# Nanobody design against a DUF1559 domain-containing protein

A surface of strands and short loops poses a mixed chemical problem: a binder has to cover greasy side chains without leaving the polar groups among them short of hydrogen bonds. The site studied here, on a DUF1559 domain-containing protein from Gammaproteobacteria, is such a surface. All structures and outcomes below were computed, and none was checked by experiment.

Target sequence: MAKATGLCACDLDSQNERFAGTGGVSVNNRQAGFAPAYLNTATGQIVVSRFADGSPAPLHVLDGLPGDWVAARGDDGCVSAALPSVMAGFTRKGVFYTRADAARALSASDAGTEDWSSDPD

Starting nanobody (VHH): QVQLQESGGGLEQPGGSLRLSCATSGVISSITSTGWYRQAPGKQRELVATFFSTGITLYADFVEGRFTISRDNAKNTVYLQMNGLRPEDTAVYYCHAGVLSPDGSSNDVYWGQGTQVTVSS

Co-folded model of the target and the binder:
């Protein structure tokens, strides 16, 4: 039972550290249209990160995961671990990106990127 | 609705190769991912590889360079090239497709009928 746990908050913190300064963290990719999301590799389903109240979260949080994606909860009912099949990443236009994929996508975009806030003439 | 048709399964020896095909039809403009899952007898279905409409790919860790997913846009077909086959690769391989929800917050997943891959010495 203890070895069946997947992502915990500590894992998410470690991932944020590993990808700090790249497009693989929410703070650096939101302007490019990425939203924090999870993929369940057992089913292929993708959901965006949400707070417990169901509102979209700007970063990876566990409390809004579907109940059947949860491996463990603390005594207060908060999600302490997701299933091992659950992977943190991002979605953009319905496509799932791992953190590395998002980092790479922004790195390639930055090579020739300028502000696209409006149609350039 | 999306329709998926797998082909290319069969019997192979360890170290051999197979190429699986998945042709997609129906409302294909809404598909954001196509890929492969497998299920061995007595085991849970697991991700093998996914090809996203942007060209980004995701592989399960056990693939480790042995399998390659690719797409032929003219034929609306996704391929899984399987090299270095091992007996533990024996399974029914299912094509799957993900279809974007309107708000991009989740996906619907569709499955093919499956194609048997058997690797035996």
């Amino acid at each position: 039972m203890a070895k069946a746990t997947g992502l915990c908050a500590c894992d998410l913190d470690s991932q944020n550290e590993r990808f700090a300064g790249t497009g693989g963290v929410s703070v650096n990719n939101r302007q490019a249209g990425f939203a924090p999301a999870y993929l369940n590799t057992a089913t292929g389903q993708i959901v965006v990160s949400r707070f417990a109240d169901g509102s979209p979260a700007p970063l990876h949080v566990l409390d809004g995961l579907p109940g059947d994606w949860v491996a463990a909860r603390g005594d207060d009912g908060c999600v302490s671990a997701a299933l091992p099949s659950v992977m943190a990443g991002f979605t953009r236009k319905g496509v799932f990106y791992t953190r590395a994929d998002a980092a790479r996508a922004l790195s390639a975009s930055d090579a020739g990127t300028e502000d696209w806030s409006s149609d350039p003439d | 609705q999306v329709q998926l048709q797998e082909s290319g399964g069969g019997l192979e020896q360890p170290g051999g190769s197979l190429r699986l095909s998945c042709a997609t039809s129906g409302v294909i403009s809404s598909i954001t991912s196509t890929g492969w899952y497998r299920q061995a007898p007595g085991k849970q279905r697991e991700l093998v590889a996914t090809f996203f409409s942007t060209g980004i790919t995701l592989y399960a860790d056990f693939v480790e360079g042995r399998f390659t997913i690719s797409r032929d846009n003219a034929k609306n077909t996704v391929y899984l090239q399987m090299n270095g086959l091992r007996p533990e690769d024996t399974a029914v391989y299912y094509c799957h497709a993900g279809v974007l929800s309107p708000d991009g917050s989740s996906n619907d997943v569709y499955w093919g009928q499956g194609t048997q891959v058997t690797v035996s010495s």

Numbering is sequential along each chain and follows no antibody scheme. Each mutant was built on the best design so far and compared with it. Mutations always refer to the binder.

## CDR3 and CDR2

L100V and N107R, both in CDR3, were predicted to make binding weaker. They shortened an aliphatic side chain and introduced a long, positive one. Neither the starting design nor the mutant could be placed reliably on the target, so contacts offered no explanation.

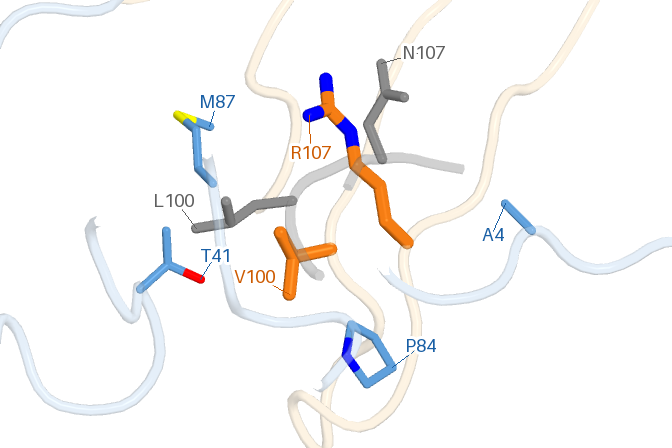
L100V and N107R near target A4, T41, P84 and M87, with the old binder laid onto the new pose; old side chains are gray, new ones orange and target residues blue. The close-ups each come from a single predicted structure, whose polar contacts are dashed; the text follows the consensus of the predictions, so the two can differ.

The mutant with L58A in CDR2 and L100I in CDR3 was a worse predicted binder than the starting design. One leucine was cut back to a methyl group and the other became β-branched. The pose was again uncertain, and both mutations were dropped.

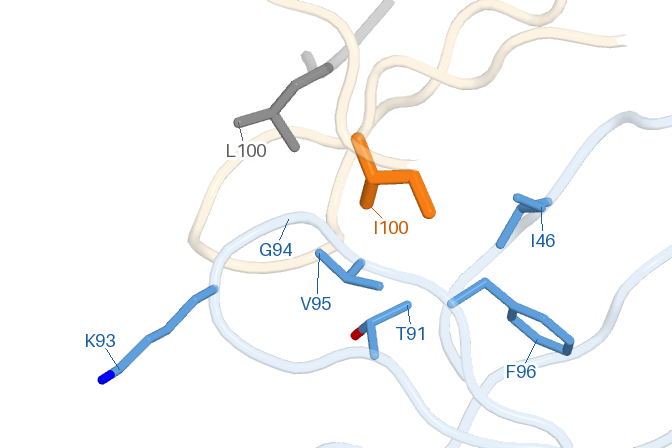
L100I with target I46, T91, K93, G94, V95 and F96.

Once S105Y was in CDR3, predicted affinity was far higher. The model now settled on a pose, in which the new tyrosine lay against target V48 and its backbone hydrogen-bonded to target T91. The larger side chain probably helped seat the loop on this hydrophobic spot. S105Y was carried forward.

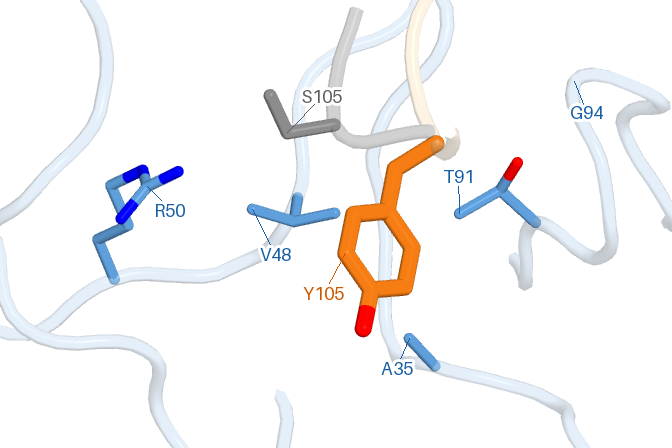
S105Y with target A35, V48, R50, T91 and G94.

## The strand around target I46, and CDR1

N107Y and V109L together were expected to weaken the complex greatly. Binder N107 had hydrogen-bonded to the backbone of target G44 and I46 while resting against I46, and binder V109 had leaned on target Q45. The mutant had no reliable pose. Replacing a small amide with a ring may have broken the backbone bonds, though this pair could not separate that effect from the leucine's.

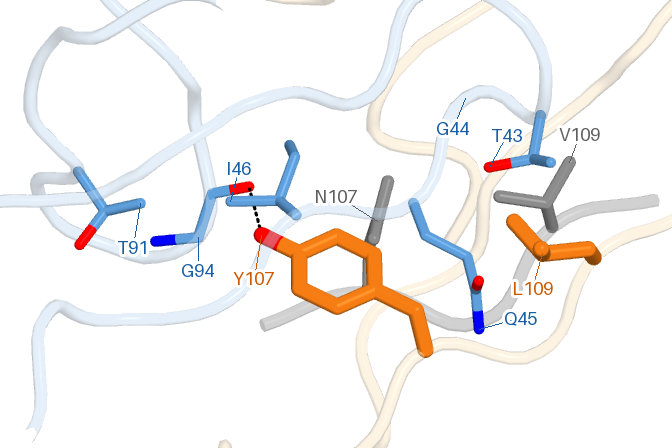
N107Y and V109L with target T43, G44, Q45, I46, T91 and G94.

With S33Y in CDR1, predicted binding fell sharply. The serine had made no consistent contact with the target, yet the tyrosine left the complex without a dependable pose. No lost serine contact explained this; perhaps there was no room for a ring.

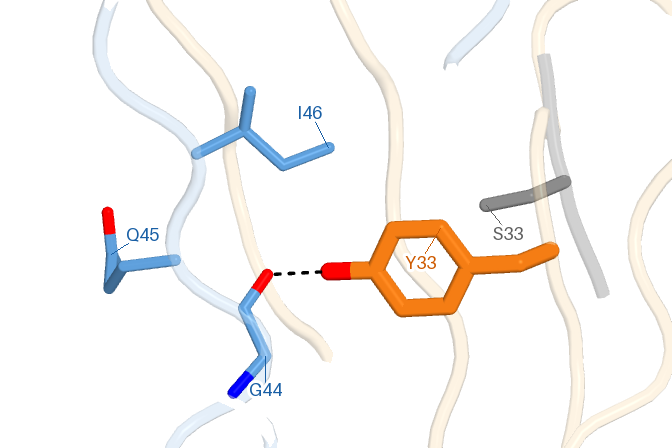
S33Y with target G44, Q45 and I46.

T57I in CDR2 and V109T in CDR3 made modelled binding stronger. Binder position 57 had no lasting target contact before or after. T109 packed against target Q45 as the valine had, and binder H96 gained contact with target G44. Threonine keeps valine's shape and adds a hydroxyl, which may suit a polar neighbor, but neither mutation could be credited alone. Both were kept.

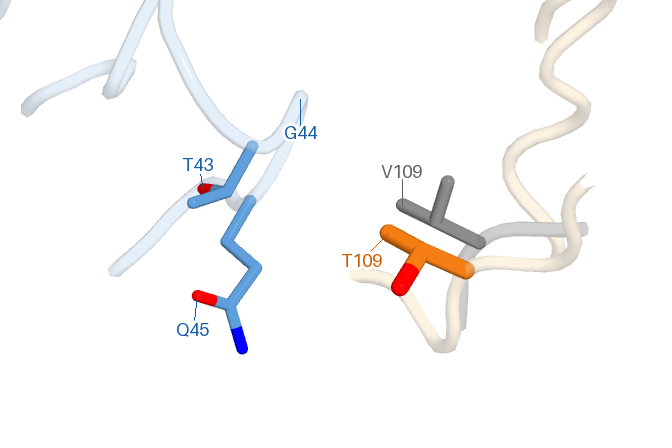
V109T with target T43, G44 and Q45.

## The CDR3 tip and the CDR2 flank

The Y105F and S106N mutant was predicted to bind less well than the best design so far. Binder Y105 had been packing against target A35, V48 and T91, with its backbone bonded to T91; phenylalanine kept only V48. Position 106 went from grazing target I46 and G94 to grazing I46, V47 and V48, and binder L100 picked up target G94. The loop seemed to have shifted off T91, through either the missing hydroxyl or the bulkier neighbor.

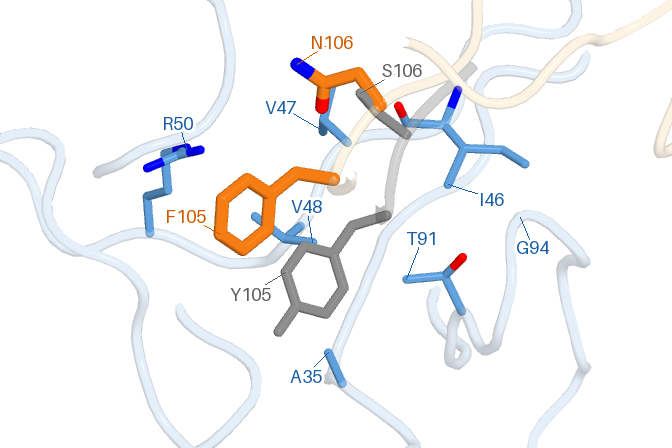
Y105F and S106N with target A35, I46, V47, V48, R50, T91 and G94.

Once L58R and L100I were in the sequence, computed affinity was much lower. Binder L58 had only brushed target L39 and T98, whereas arginine formed a salt bridge with target D101. I100 kept the leucine's contact with target K93 and added G94. In the framework, however, binder Y37 came off target T41 and binder R45 lost its hydrogen bond to the backbone of target A42. The new charge pair did not secure a better interface, though the loss could not be assigned to either mutation.

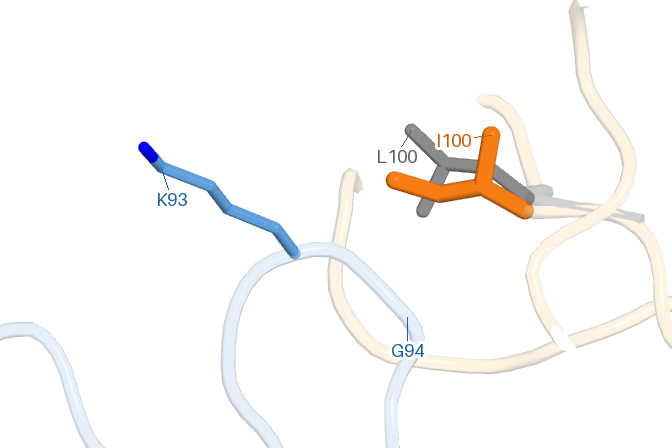
L100I with target K93 and G94.

## Target backbone at G44 and I46, and the V48 patch

N107Q was expected to weaken the complex severely. Glutamine offers the same amide as asparagine, one methylene farther out, but the mutant had no trustworthy pose. The hydrogen bonds to the backbone of target G44 and I46 apparently depended on reach as well as chemistry.

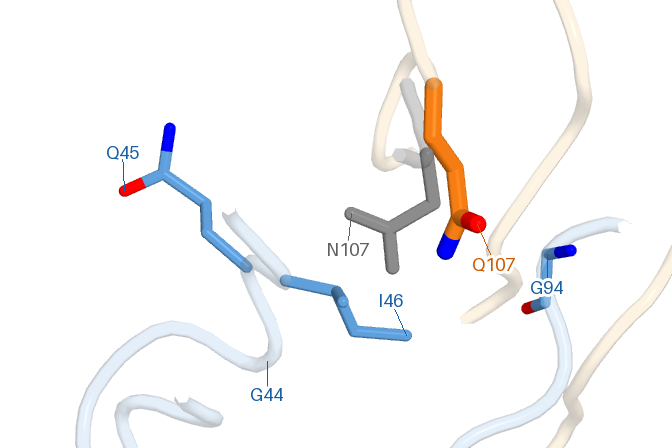
N107Q with target G44, Q45, I46 and G94, the mutant laid onto the earlier design's pose.

With S53Q in CDR2 and Y105D in CDR3, predicted binding dropped steeply. Q53 packed against target V95, which the serine had only grazed. D105 stayed on target V48, bonded to it backbone to backbone and formed a salt bridge with target R50, but gave up A35 and T91. Binder Y37, R45 and L100 also lost their holds on target T41, A42 and K93, respectively. The local gains seemed to come with a wider disturbance, to which either mutation may have contributed.

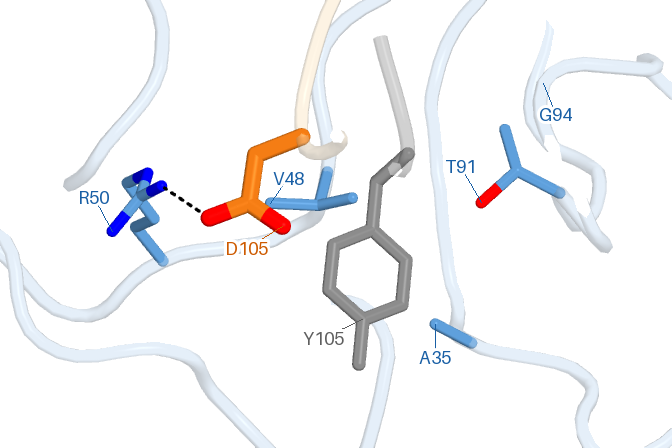
Y105D with target A35, V48, R50, T91 and G94.

Y105S, a return to the original residue, made predicted binding weaker. Serine touched target V48, paired with its backbone and hydrogen-bonded to target R50, while the contacts with A35 and T91 disappeared. Binder L100 gained target G94, and binder N107 gained a backbone pairing with target I46. As in the aspartate mutant, a short side chain engaged R50, which appeared to be a poor exchange for T91.

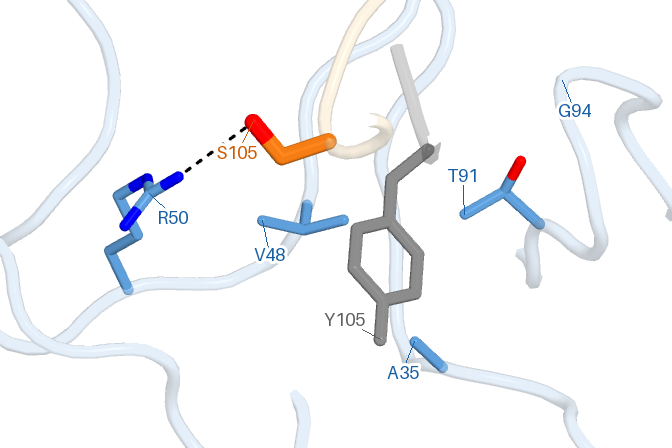
Y105S with target A35, V48, R50, T91 and G94.

The N107T mutant was a far worse predicted binder than the best design so far. Threonine still lay against target I46 but made none of asparagine's hydrogen bonds to the target backbone. Binder Y105 also lost target A35 and T91, suggesting that N107 positioned the neighboring stretch of CDR3.

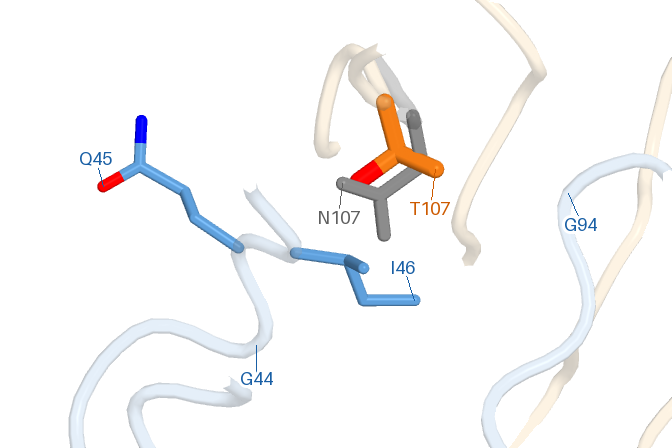
N107T with target G44, Q45, I46 and G94.

## Target K93 to D101, and L39

Once I56L was in CDR2, predicted affinity was essentially unchanged. Leucine packed against target Y97 as isoleucine had, and also reached D101. The aromatic ring seemed to accept either aliphatic shape, and I56 was retained.

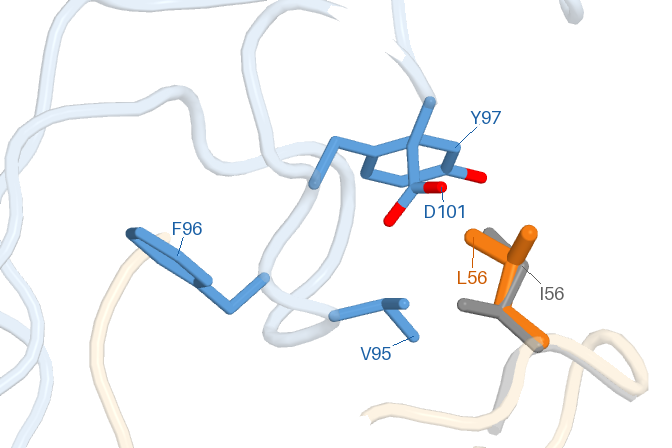
I56L with target V95, F96, Y97 and D101.

L100F was expected to weaken the complex. Leucine had rested on target K93, whereas the ring lay against target I46, T91 and G94. Binder Y105 lost A35 and T91, instead touching target P56 and pairing with the backbone of V48, and binder N107 gained a backbone pairing with I46. The phenylalanine plausibly crowded the tyrosine away from T91.

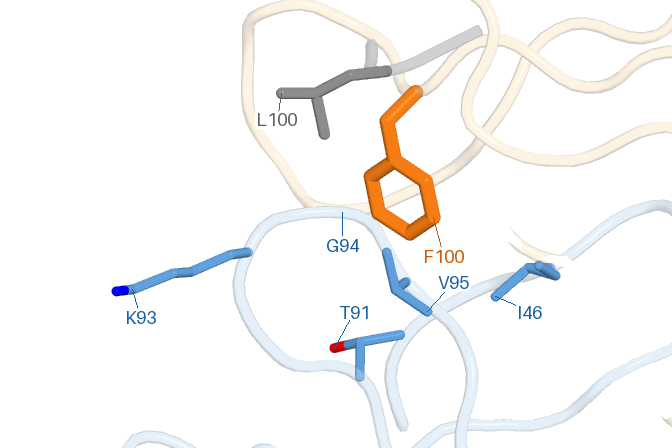
L100F with target I46, T91, K93, G94 and V95.

With L58V in place, modelled binding fell a long way. Leucine's light touch on target L39 and T98 vanished, and binder Y37, H96 and T109 lost contact with target T41, G44 and Q45, respectively. Leucine's length may therefore have helped set the angle of the whole binder, despite its slight direct contact.

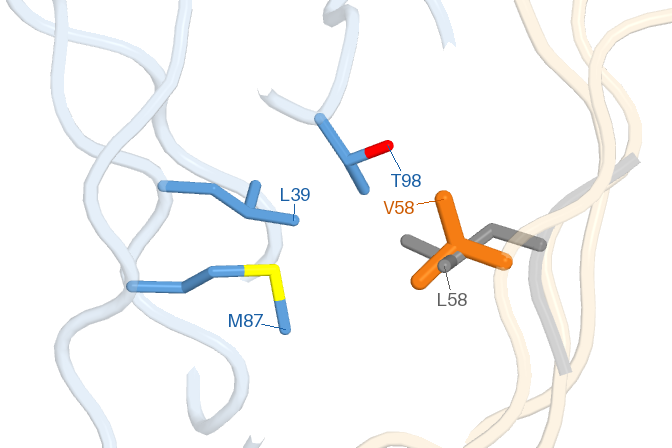
L58V with target L39, M87 and T98.

L58M made no real difference to predicted binding. Methionine packed against target L39 and F96, where leucine had only skimmed L39 and T98. Binder Y37 traded target T41 for a hydrogen bond to the backbone of G44, and binder R45 lost its bond to A42. A long, uncharged side chain apparently sufficed here, and L58 stayed.

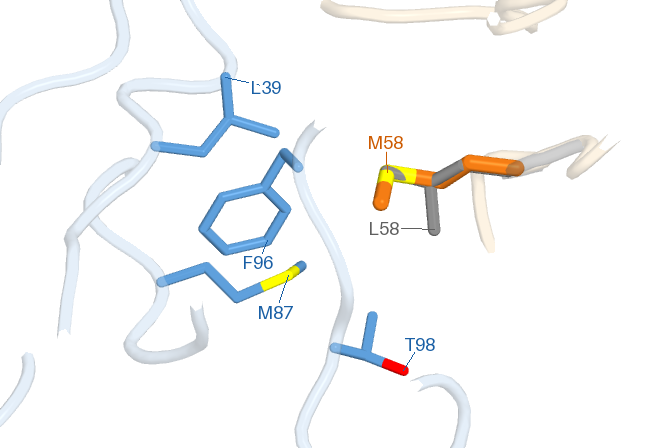
L58M with target L39, M87, F96 and T98.

## Target T91 and G94

The Y105Q mutant was a better predicted binder than the best design so far. Glutamine gave up tyrosine's packing on target A35 and T91, but kept the contact with V48 and the hydrogen bond from its own backbone to T91. It also formed a backbone-to-backbone bond with target G94. A long, slim, neutral side chain may have covered V48 while letting the loop settle closer to G94. The mutation was kept.

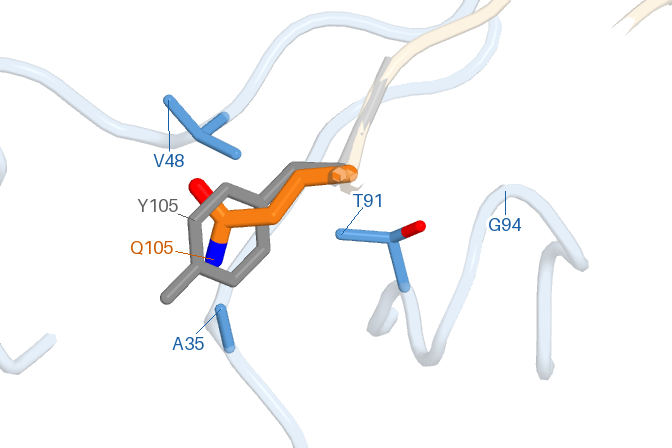
Y105Q with target A35, V48, T91 and G94.

## What the target wants from a binder

The best design overall carried T57I, S105Q (by way of tyrosine) and V109T. It had a confidently modelled interface and was predicted to bind far better than the start.

Final sequence: QVQLQESGGGLEQPGGSLRLSCATSGVISSITSTGWYRQAPGKQRELVATFFSTGIILYADFVEGRFTISRDNAKNTVYLQMNGLRPEDTAVYYCHAGVLSPDGQSNDTYWGQGTQVTVSS

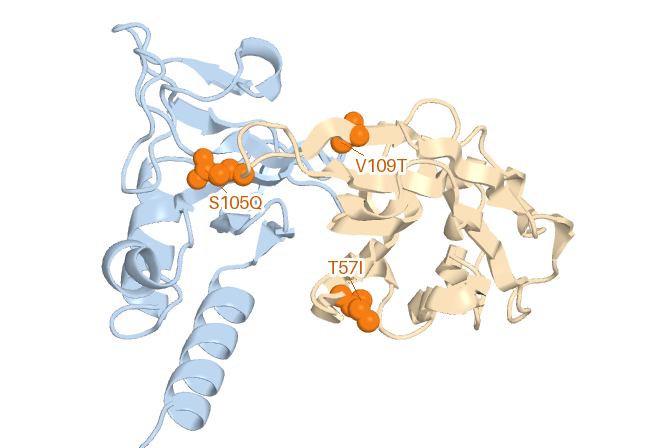
The whole final complex, with the target pale blue, the binder pale orange and side chains that differ from the start as orange spheres.

The predictions favored an interface anchored by CDR3 hydrogen bonds, largely to the target's backbone. Binder position 107 needed asparagine to reach target G44 and I46; both glutamine and threonine did badly. Position 105 did best with glutamine, then tyrosine, each neutral, polar and able to cover target V48 while keeping the loop bonded to T91. Leucine was favored at 100, against target K93, and threonine at 109, against Q45, although that threonine was only tested alongside T57I.

In CDR2, the models accepted isoleucine or leucine at 56, on target Y97, and leucine or methionine at 58, near L39. Positions that were never varied completed the interface. Binder F52 and T54 covered target V95, with F52 also on F96, and binder T32 bonded to the backbone of G94. Binder Y37, Q44, L47, H96 and W111 held the target's turn from T41 to G44.

The predictions argued against large rings at binder positions 33 and 100, valine at 58, and any change that drew residue 105 away from target T91. They also gave no support for pursuing salt bridges to target R50 or D101, which arose only in double mutants that lost contacts elsewhere and were predicted to bind much more weakly.